# Mutational analysis of a nanobody designed against RutC

Target, aminoacrylate peracid reductase RutC: MAREIIRVEPLSTYLDNWKAPTSAVTRHGDTVYVSGFPPFDPATGEVIDAPIERQTELVLEQMKLCLETAGSSLAHVLKCNVYCTSVEKFAAVNAVYKRYFPVDPPARIFVNVPAWPGHFDIEIDCVAAVK

Starting nanobody (VHH): QWQLVESGGGLVQAGGSLRLSCTASGFTKPILVMGWYRQTAGNEREWVAFIFESGTPMYADSVKGRFTISRDNAKNTVYLQMNSLKPEDTAVYYCAAEVYDEGGLYDALDEYWGQGTPVTVSS

Co-folded model of the target and the binder:
């Protein structure tokens, strides 16, 4: 079965504009791979300047959109990787995160990173099963 | 001793409005987020709206555009303005606060609950 590249608008257009060598979503068989994205303002496509809670909400809404476009859902996520610039933000990230994964959350790692090339604090990627 | 004191519930006709409030006192640790869950008979509690210490709000999809949460840090009080109410909004609404777990992992939060305030929306 061939690897599929799935565009997810507007995120795929934002990636194109950035000339990023990244697909929003890839799928092979029953498995979906969702990229991490900066917390894009959904109206403008600019990286948002906002508190960590809003950034986390945006990256998780982006993930949800990608999953649904690819025939998956938040309930079918197998693994999340969370990358954040500060461990002191972890409780706030978790408070947002648990509203997206309230029951039987996926496998997860939280990794502290020094910084991103942009001025934002979080990305989250995931691997999921199709519905 | 900590307290979460709720007010503002009641009976209202569909299309009407109510304003809930909840005042927190007696907490010895920072409250990271305050807000509201609701529960209908025979169902689990569902989150409705929360506001973080930063002032950032979050809303469940079912209430976006109709409910507005706000916070008065000087009074340590959160408000939920509920507009365009529907019979489906009938529930017991619980104020909730989440604080750091003193003895837990750095990503753990303790949840504290008010006694609940009933809201009934008649058709």
């Amino acid at each position: 079965m061939a690897r599929e590249i799935i565009r997810v608008e507007p995120l795929s257009t934002y990636l194109d504009n950035w000339k990023a060598p990244t697909s929003a979503v890839t799928r092979h068989g029953d498995t979906v791979y969702v990229s991490g994205f900066p917390p894009f303002d959904p109206a403008t496509g600019e990286v948002i300047d906002a508190p960590i809670e809003r950034q986390t909400e945006l990256v998780l809404e982006q993930m949800k959109l990608c999953l649904e476009t690819a025939g998956s859902s938040l309930a079918h996520v197998l693994k999340c990787n969370v990358y954040c610039t500060s461990v002191e933000k972890f409780a706030a990230v978790n408070a947002v995160y648990k509203r997206y994964f309230p029951v039987d959350p996926p496998a997860r790692i939280f990794v502290n990173v020094p910084a991103w090339p942009g001025h934002f604090d979080i990305e989250i990627d995931c691997v999921a099963a199709v519905k | 001793q900590w307290q979460l004191v709720e007010s503002g519930g009641g009976l209202v006709q569909a299309g009407g409005s109510l304003r809930l409030s909840c005042t927190a006192s007696g907490f010895t640790k920072p409250i990271l987020v305050m807000g509201w869950y609701r529960q209908t008979a025979g169902n689990e509690r569902e989150w409705v709206a929360f506001i973080f210490e930063s002032g950032t709000p979050m809303y469940a999809d079912s209430v976006k555009g109709r409910f507005t949460i706000s916070r008065d840090n000087a009074k340590n009080t959160v408000y939920l303005q509920m507009n365009s109410l529907k019979p489906e909004d009938t529930a017991v609404y619980y104020c909730a606060a989440e604080v750091y777990d003193e003895g837990g992992l750095y990503d753990a939060l303790d949840e504290y609950w008010g006694q609940g305030t009933p809201v009934t929306v008649s058709s």

The site was mostly helical. On the target, A91, A95 and V96 formed a nonpolar patch beside the basic K98 and R99, with P51, E53 and R54 on one flank and F90, N94 and R108 on another. The nanobody met it through all three CDR loops and part of its framework. Residues are numbered sequentially along each chain, not by an antibody scheme.

All structures and outcomes here are computed predictions of the interface, untested by experiment. Each variant was made from, and compared with, the best design up to that point, called the working design.

## Variant 1

The mutation was T to V at position 56 of CDR2, where threonine lay against target E53 and R54. Predicted affinity was essentially unchanged, and the starting design was retained. Valine kept both contacts and added target P51, suggesting that the hydroxyl was dispensable.

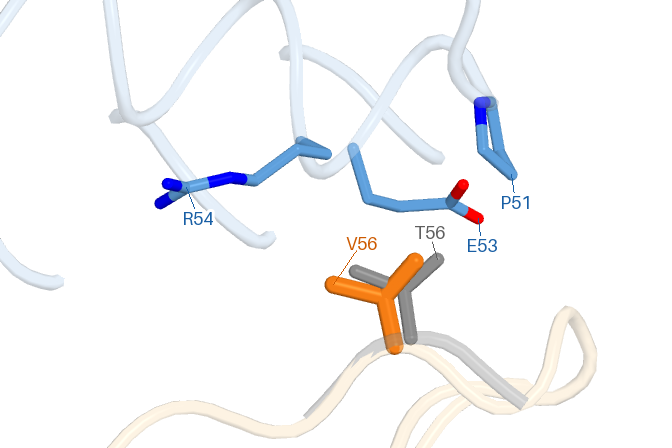
T to V at position 56 near target P51, E53 and R54, with the old side chain gray, the new one orange and target residues blue. Each close-up shows one of several predicted models, with close polar atoms joined by dashes; the text goes by what most predictions agree on, which may be fewer bonds.

## Variant 2

F to K at position 50 and T to Y at 56 in CDR2 were combined with Y to V at 106 in CDR3. F50 had touched target R99, T56 target E53 and R54, and Y106 target F90. The result was a large predicted loss, with no reliable binding geometry. Lysine beside target R99 may have caused charge repulsion, although this mutation was not isolated.

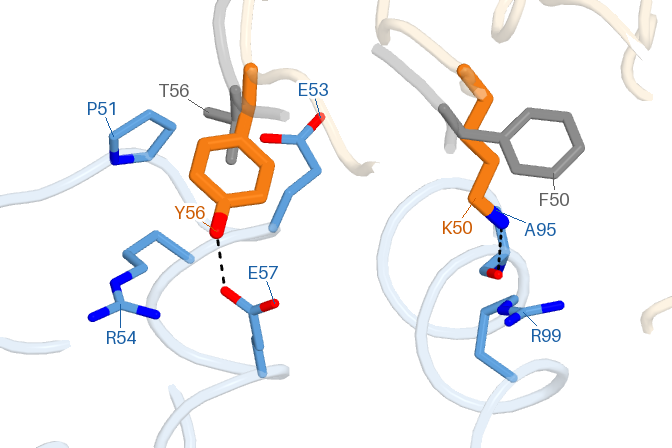
T to Y at position 56 and F to K at 50, with target E53, R54 and R99.

## Variant 3

M to P at position 58 replaced a CDR2 side chain resting on target V96, R99 and Y100. Predicted affinity decreased sharply, and the nanobody could not be placed with confidence. Proline is short and lacks a backbone NH, so it probably sacrificed packing and distorted the chain.

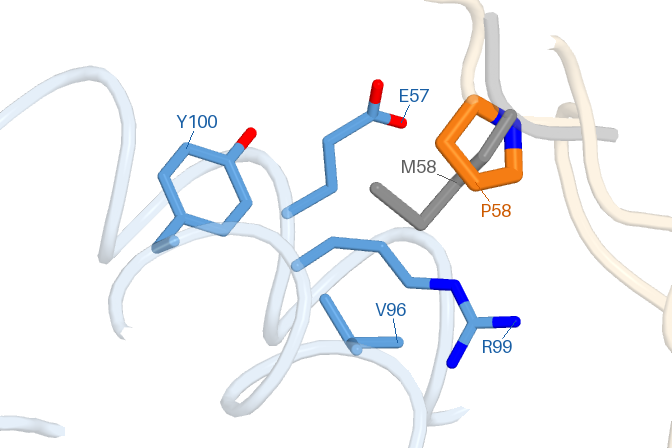
M to P at position 58, overlaid on the earlier pose, with target V96, R99 and Y100.

## Variant 4

This variant carried F to H at position 52 and S to E at 54 in CDR2, plus Y to F at 100 in CDR3. F52 had covered target E53, A95 and V96; S54 had touched target P51 and hydrogen-bonded to E53; binder Y100 had met target A91. The set was expected to reduce affinity greatly, and no dependable complex emerged. Histidine may have been too polar for the patch, and glutamate may have repelled target E53.

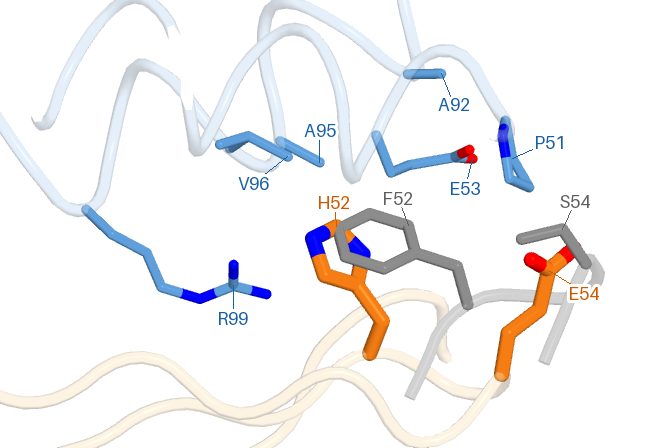
F to H at position 52 and S to E at 54, with target P51, E53, A95 and V96.

## Variant 5

CDR2 received F to K at position 50, S to I at 54 and M to L at 58. Together, the old residues had contacted target P51, E53, V96, R99 and Y100. A large predicted loss followed, leaving the pose uncertain. Lysine near target R99 was again a suspect, as was removal of the serine hydroxyl.

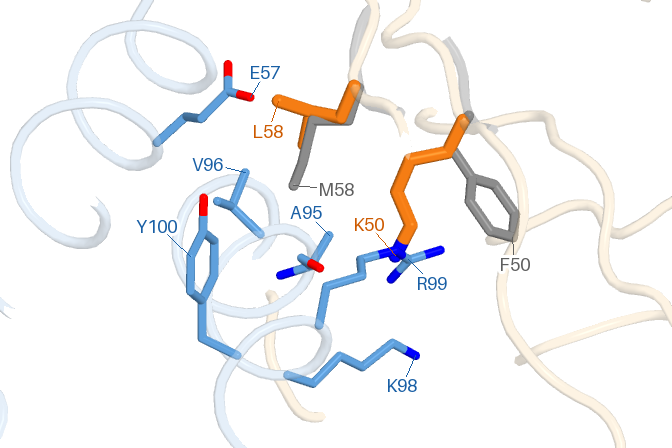
M to L at position 58 and F to K at 50, overlaid on the earlier pose, with target V96, R99 and Y100.

## Variant 6

F to L at position 52 was paired with L to F at 109 in CDR3. Both old residues had touched target A95, and F52 also E53 and V96. Predicted affinity fell steeply, with no well-defined complex. The exchange may have left a gap at one position and crowding at the other.

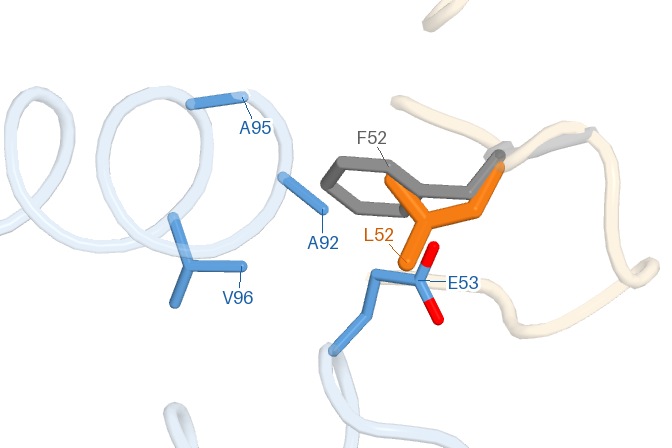
F to L at position 52, overlaid on the earlier pose, with target E53, A95 and V96.

## Variant 7

The CDR3 mutations were G to S at position 104 and D to G at 107. G104 had made no persistent contact, whereas D107 had packed against target F90 and N94, hydrogen-bonded to N94 and formed a salt bridge with R108. The pair gave a predicted gain and became the working design.

S104 found no stable partner, G107 kept only a backbone hydrogen bond to target N94, and binder Y106 left target F90. These contacts did not explain the gain; glycine may have relieved loop strain.

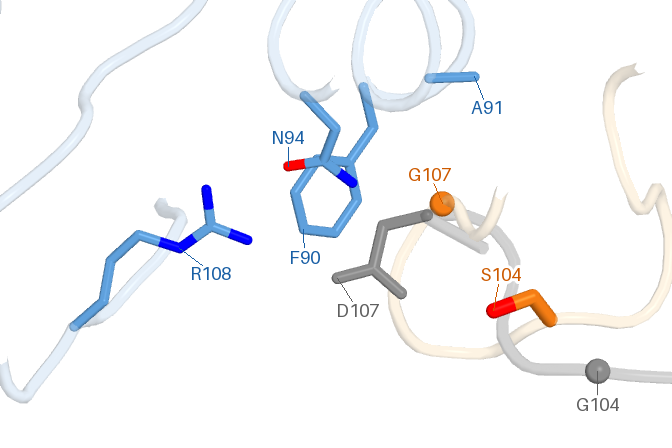
D to G at position 107 and G to S at 104, with target F90, N94 and R108.

## Variant 8

Each CDR took one mutation: L to V at position 32, M to L at 58 and E to D at 98. L32 had touched target A91, M58 target V96 and R99, and E98 had formed salt bridges with target K98 and R99. Predicted affinity increased, and all three were carried forward.

Those contacts persisted, and L58 added target E57. Binder V33 reached target A95, F52 reached target A92, and framework W47 hydrogen-bonded to the backbone of target R99. Shorter side chains may have allowed a closer fit, but none could be credited individually.

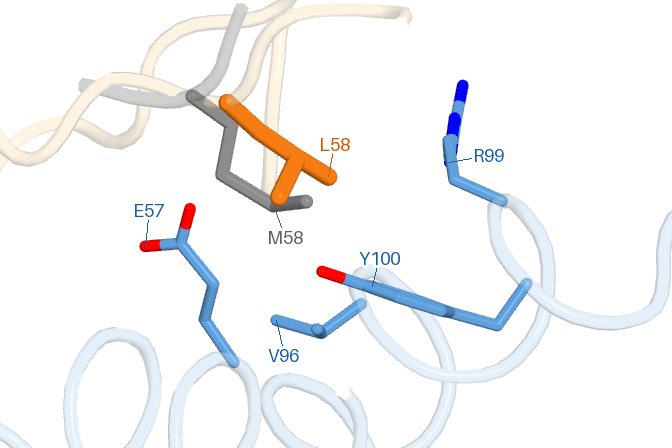
M to L at position 58, with target E57, V96, R99 and Y100.

## Variant 9

V to M at position 32 and F to L at 50 altered residues touching target A91 and R99, respectively. They were expected to reduce affinity. Both contacts survived and M32 added target A92, but binder V33, W47 and L58 lost their newly acquired interactions. Methionine may have shifted the fit, or leucine may have supported the arginine less well than a flat ring.

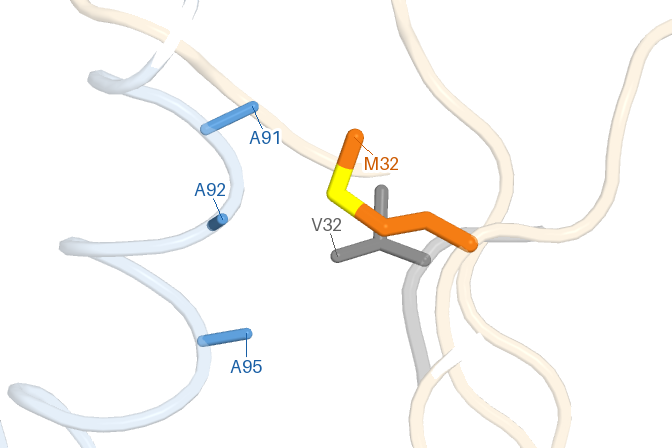
V to M at position 32, with target A91, A92 and A95.

## Variant 10

F to Y at position 52 accompanied E to R at 111 in CDR3. F52 had contacted target E53, A92, A95 and V96, while E111 had paired with target K98 and R99. The predicted loss was large, and no trustworthy pose was found. Charge reversal was a likely cause, though burying a tyrosine hydroxyl could have contributed.

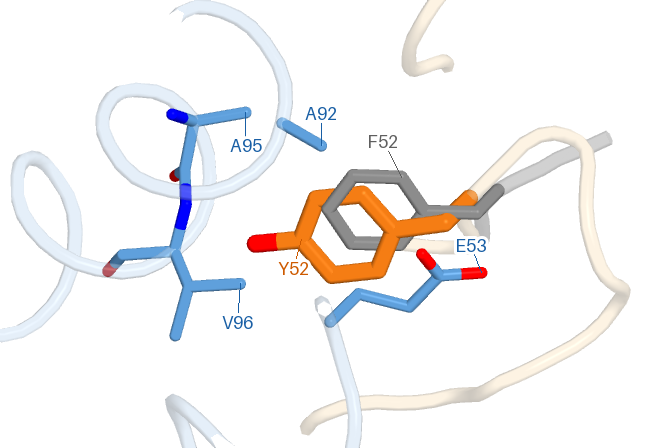
F to Y at position 52, overlaid on the earlier pose, with target E53, A92, A95 and V96.

## Variant 11

V to A at position 33 shortened a CDR1 residue lying against target A95. This was expected to enhance affinity and entered the working design.

A33 only grazed target A95. Binder S54 regained target P51, and L58 moved from target V96 to Y100, while F52 left target A92 and binder K64 lost a salt bridge with target E61. The smaller residue perhaps let neighboring CDR2 settle more favorably.

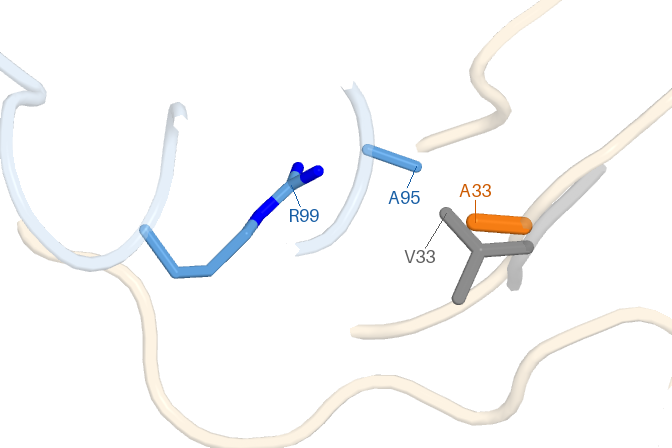
V to A at position 33, with target A95 and R99.

## Variant 12

S to F at position 54 replaced the serine that touched target P51 and hydrogen-bonded to E53. Predicted affinity decreased greatly. Phenylalanine made no lasting contact, and binder L58 slipped from target Y100 back to V96. This spot appeared to suit a small hydrogen-bond donor.

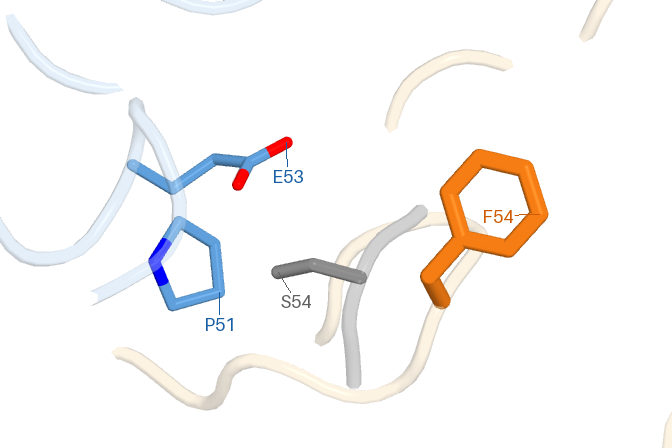
S to F at position 54, with target P51 and E53.

## Variant 13

CDR3 received D to E at position 98, L to F at 105 and Y to W at 106. D98 had paired with target K98 and R99, L105 had lacked a consistent partner, and Y106 had made a backbone hydrogen bond to target N94. The outcome was a predicted loss. The salt bridges and hydrogen bond remained, and F105 merely brushed target F90, so the contacts offered no clear explanation.

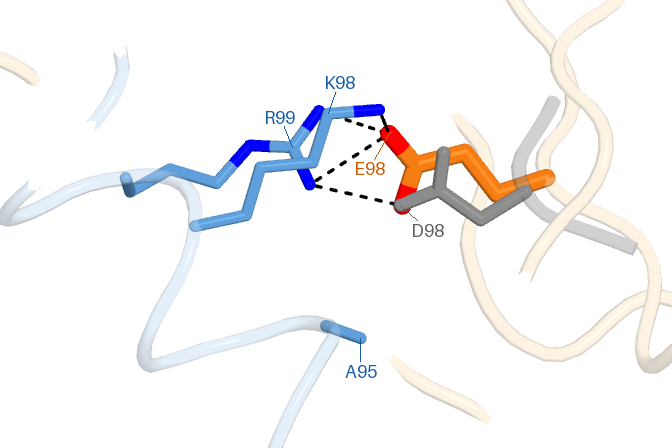
D to E at position 98, with target A95, K98 and R99.

## Variant 14

D to N at position 98 was combined with A to E at 108. D98 had bridged target K98 and R99, and A108 had lightly touched target N94. Predicted affinity dropped sharply. N98 made only a hydrogen bond to target R99, and E108 scarcely reached target K98. The new acid was probably too poorly placed to replace the lost salt bridges.

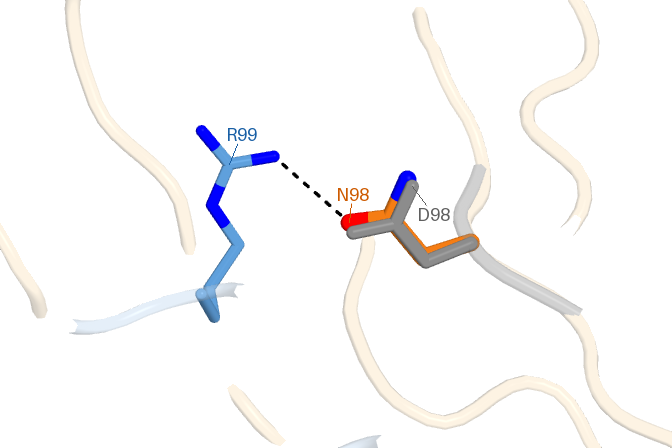
D to N at position 98, with the old binder overlaid on the new pose beside target R99.

## Variant 15

L to Y at position 58 changed a residue packed against target E57, R99 and Y100. It produced a large predicted loss. Tyrosine contacted target V96 and R99 and hydrogen-bonded to the backbone of A95, while binder V32 gained target A92. The new bond apparently could not offset the ring's bulk and the departure from target E57 and Y100.

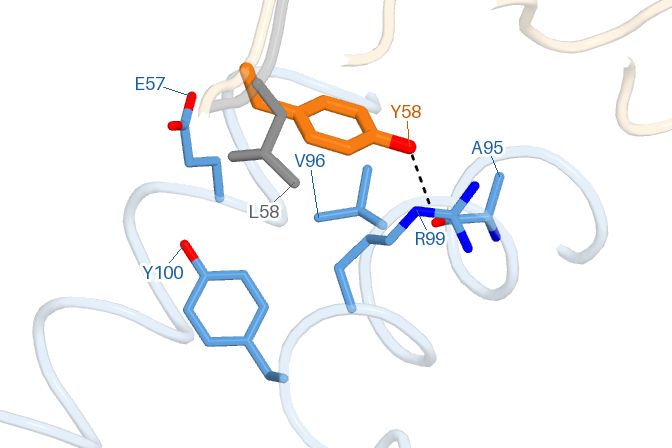
L to Y at position 58, with target E57, A95, V96, R99 and Y100.

## Variant 16

The mutations were V to W at position 32 and Y to S at 106. V32 had touched target A91, and Y106 had formed a backbone hydrogen bond to target N94. Predicted affinity decreased. Both interactions remained, and W32 extended to target A92, as methionine had. Bulk at position 32 may have been unfavorable, but neither replacement was tested alone.

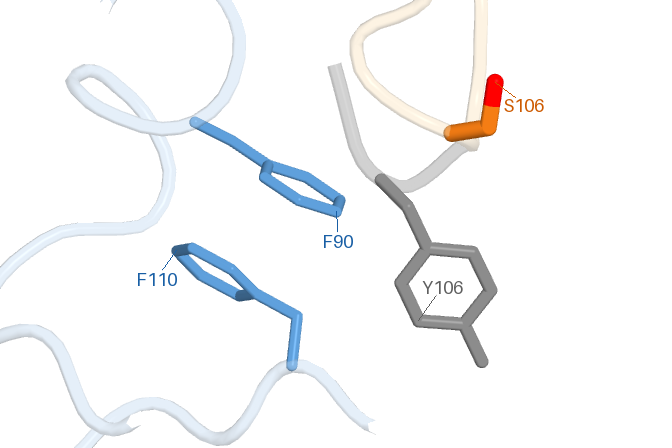
Y to S at position 106, with target F90 and F110.

## Variant 17

E to K at position 111 replaced an acid that formed salt bridges with target K98 and R99. It was expected to reduce affinity severely, and the modelled complex was unreliable. Lysine probably turned attraction into repulsion, consistent with the arginine in variant 10.

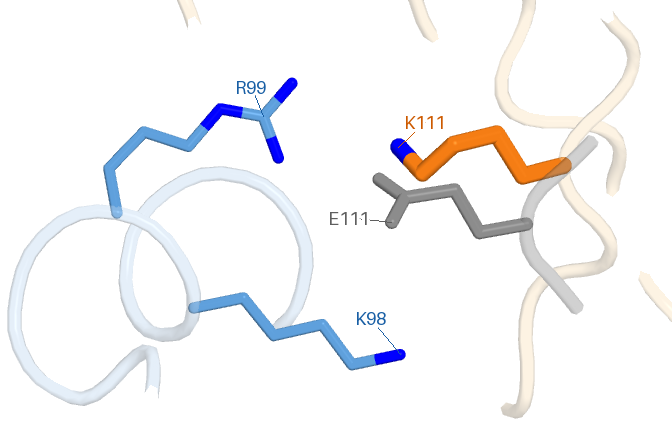
E to K at position 111, with target K98 and R99.

## Final design

Variant 11 was the best overall, with a confidently modelled interface and a large predicted gain over the start. It carried L to V at position 32, V to A at 33, M to L at 58, E to D at 98, G to S at 104 and D to G at 107.

Final sequence: QWQLVESGGGLVQAGGSLRLSCTASGFTKPIVAMGWYRQTAGNEREWVAFIFESGTPLYADSVKGRFTISRDNAKNTVYLQMNSLKPEDTAVYYCAADVYDEGSLYGALDEYWGQGTPVTVSS

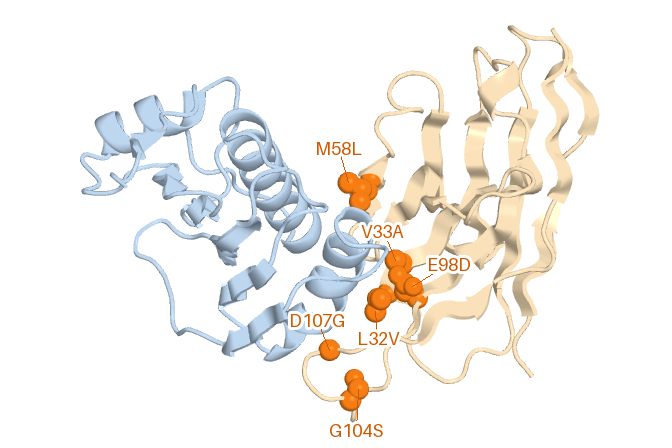
The final complex, with the target pale blue, the binder pale orange and side chains differing from the start as orange spheres.

## What RutC wants from a binder

The predictions favored acids at binder positions 98 and 111, facing target K98 and R99, with binder Y37, W47 and F50 also engaging that arginine. They favored hydrophobic cover from F52 and L109 around target A95, leucine at 58 against target E57, R99 and Y100, and a small donor at 54 for target E53. Compact residues at 32 and 33 suited the surface near target A91 and A95, while positions 106 and 107 held target N94 through backbone hydrogen bonds.

The predictions disfavored positive charge at 111, proline or tyrosine at 58, and phenylalanine at 54. Combined mutations also argued, less directly, against replacing F50 or F52, neutralizing position 98 or enlarging position 32.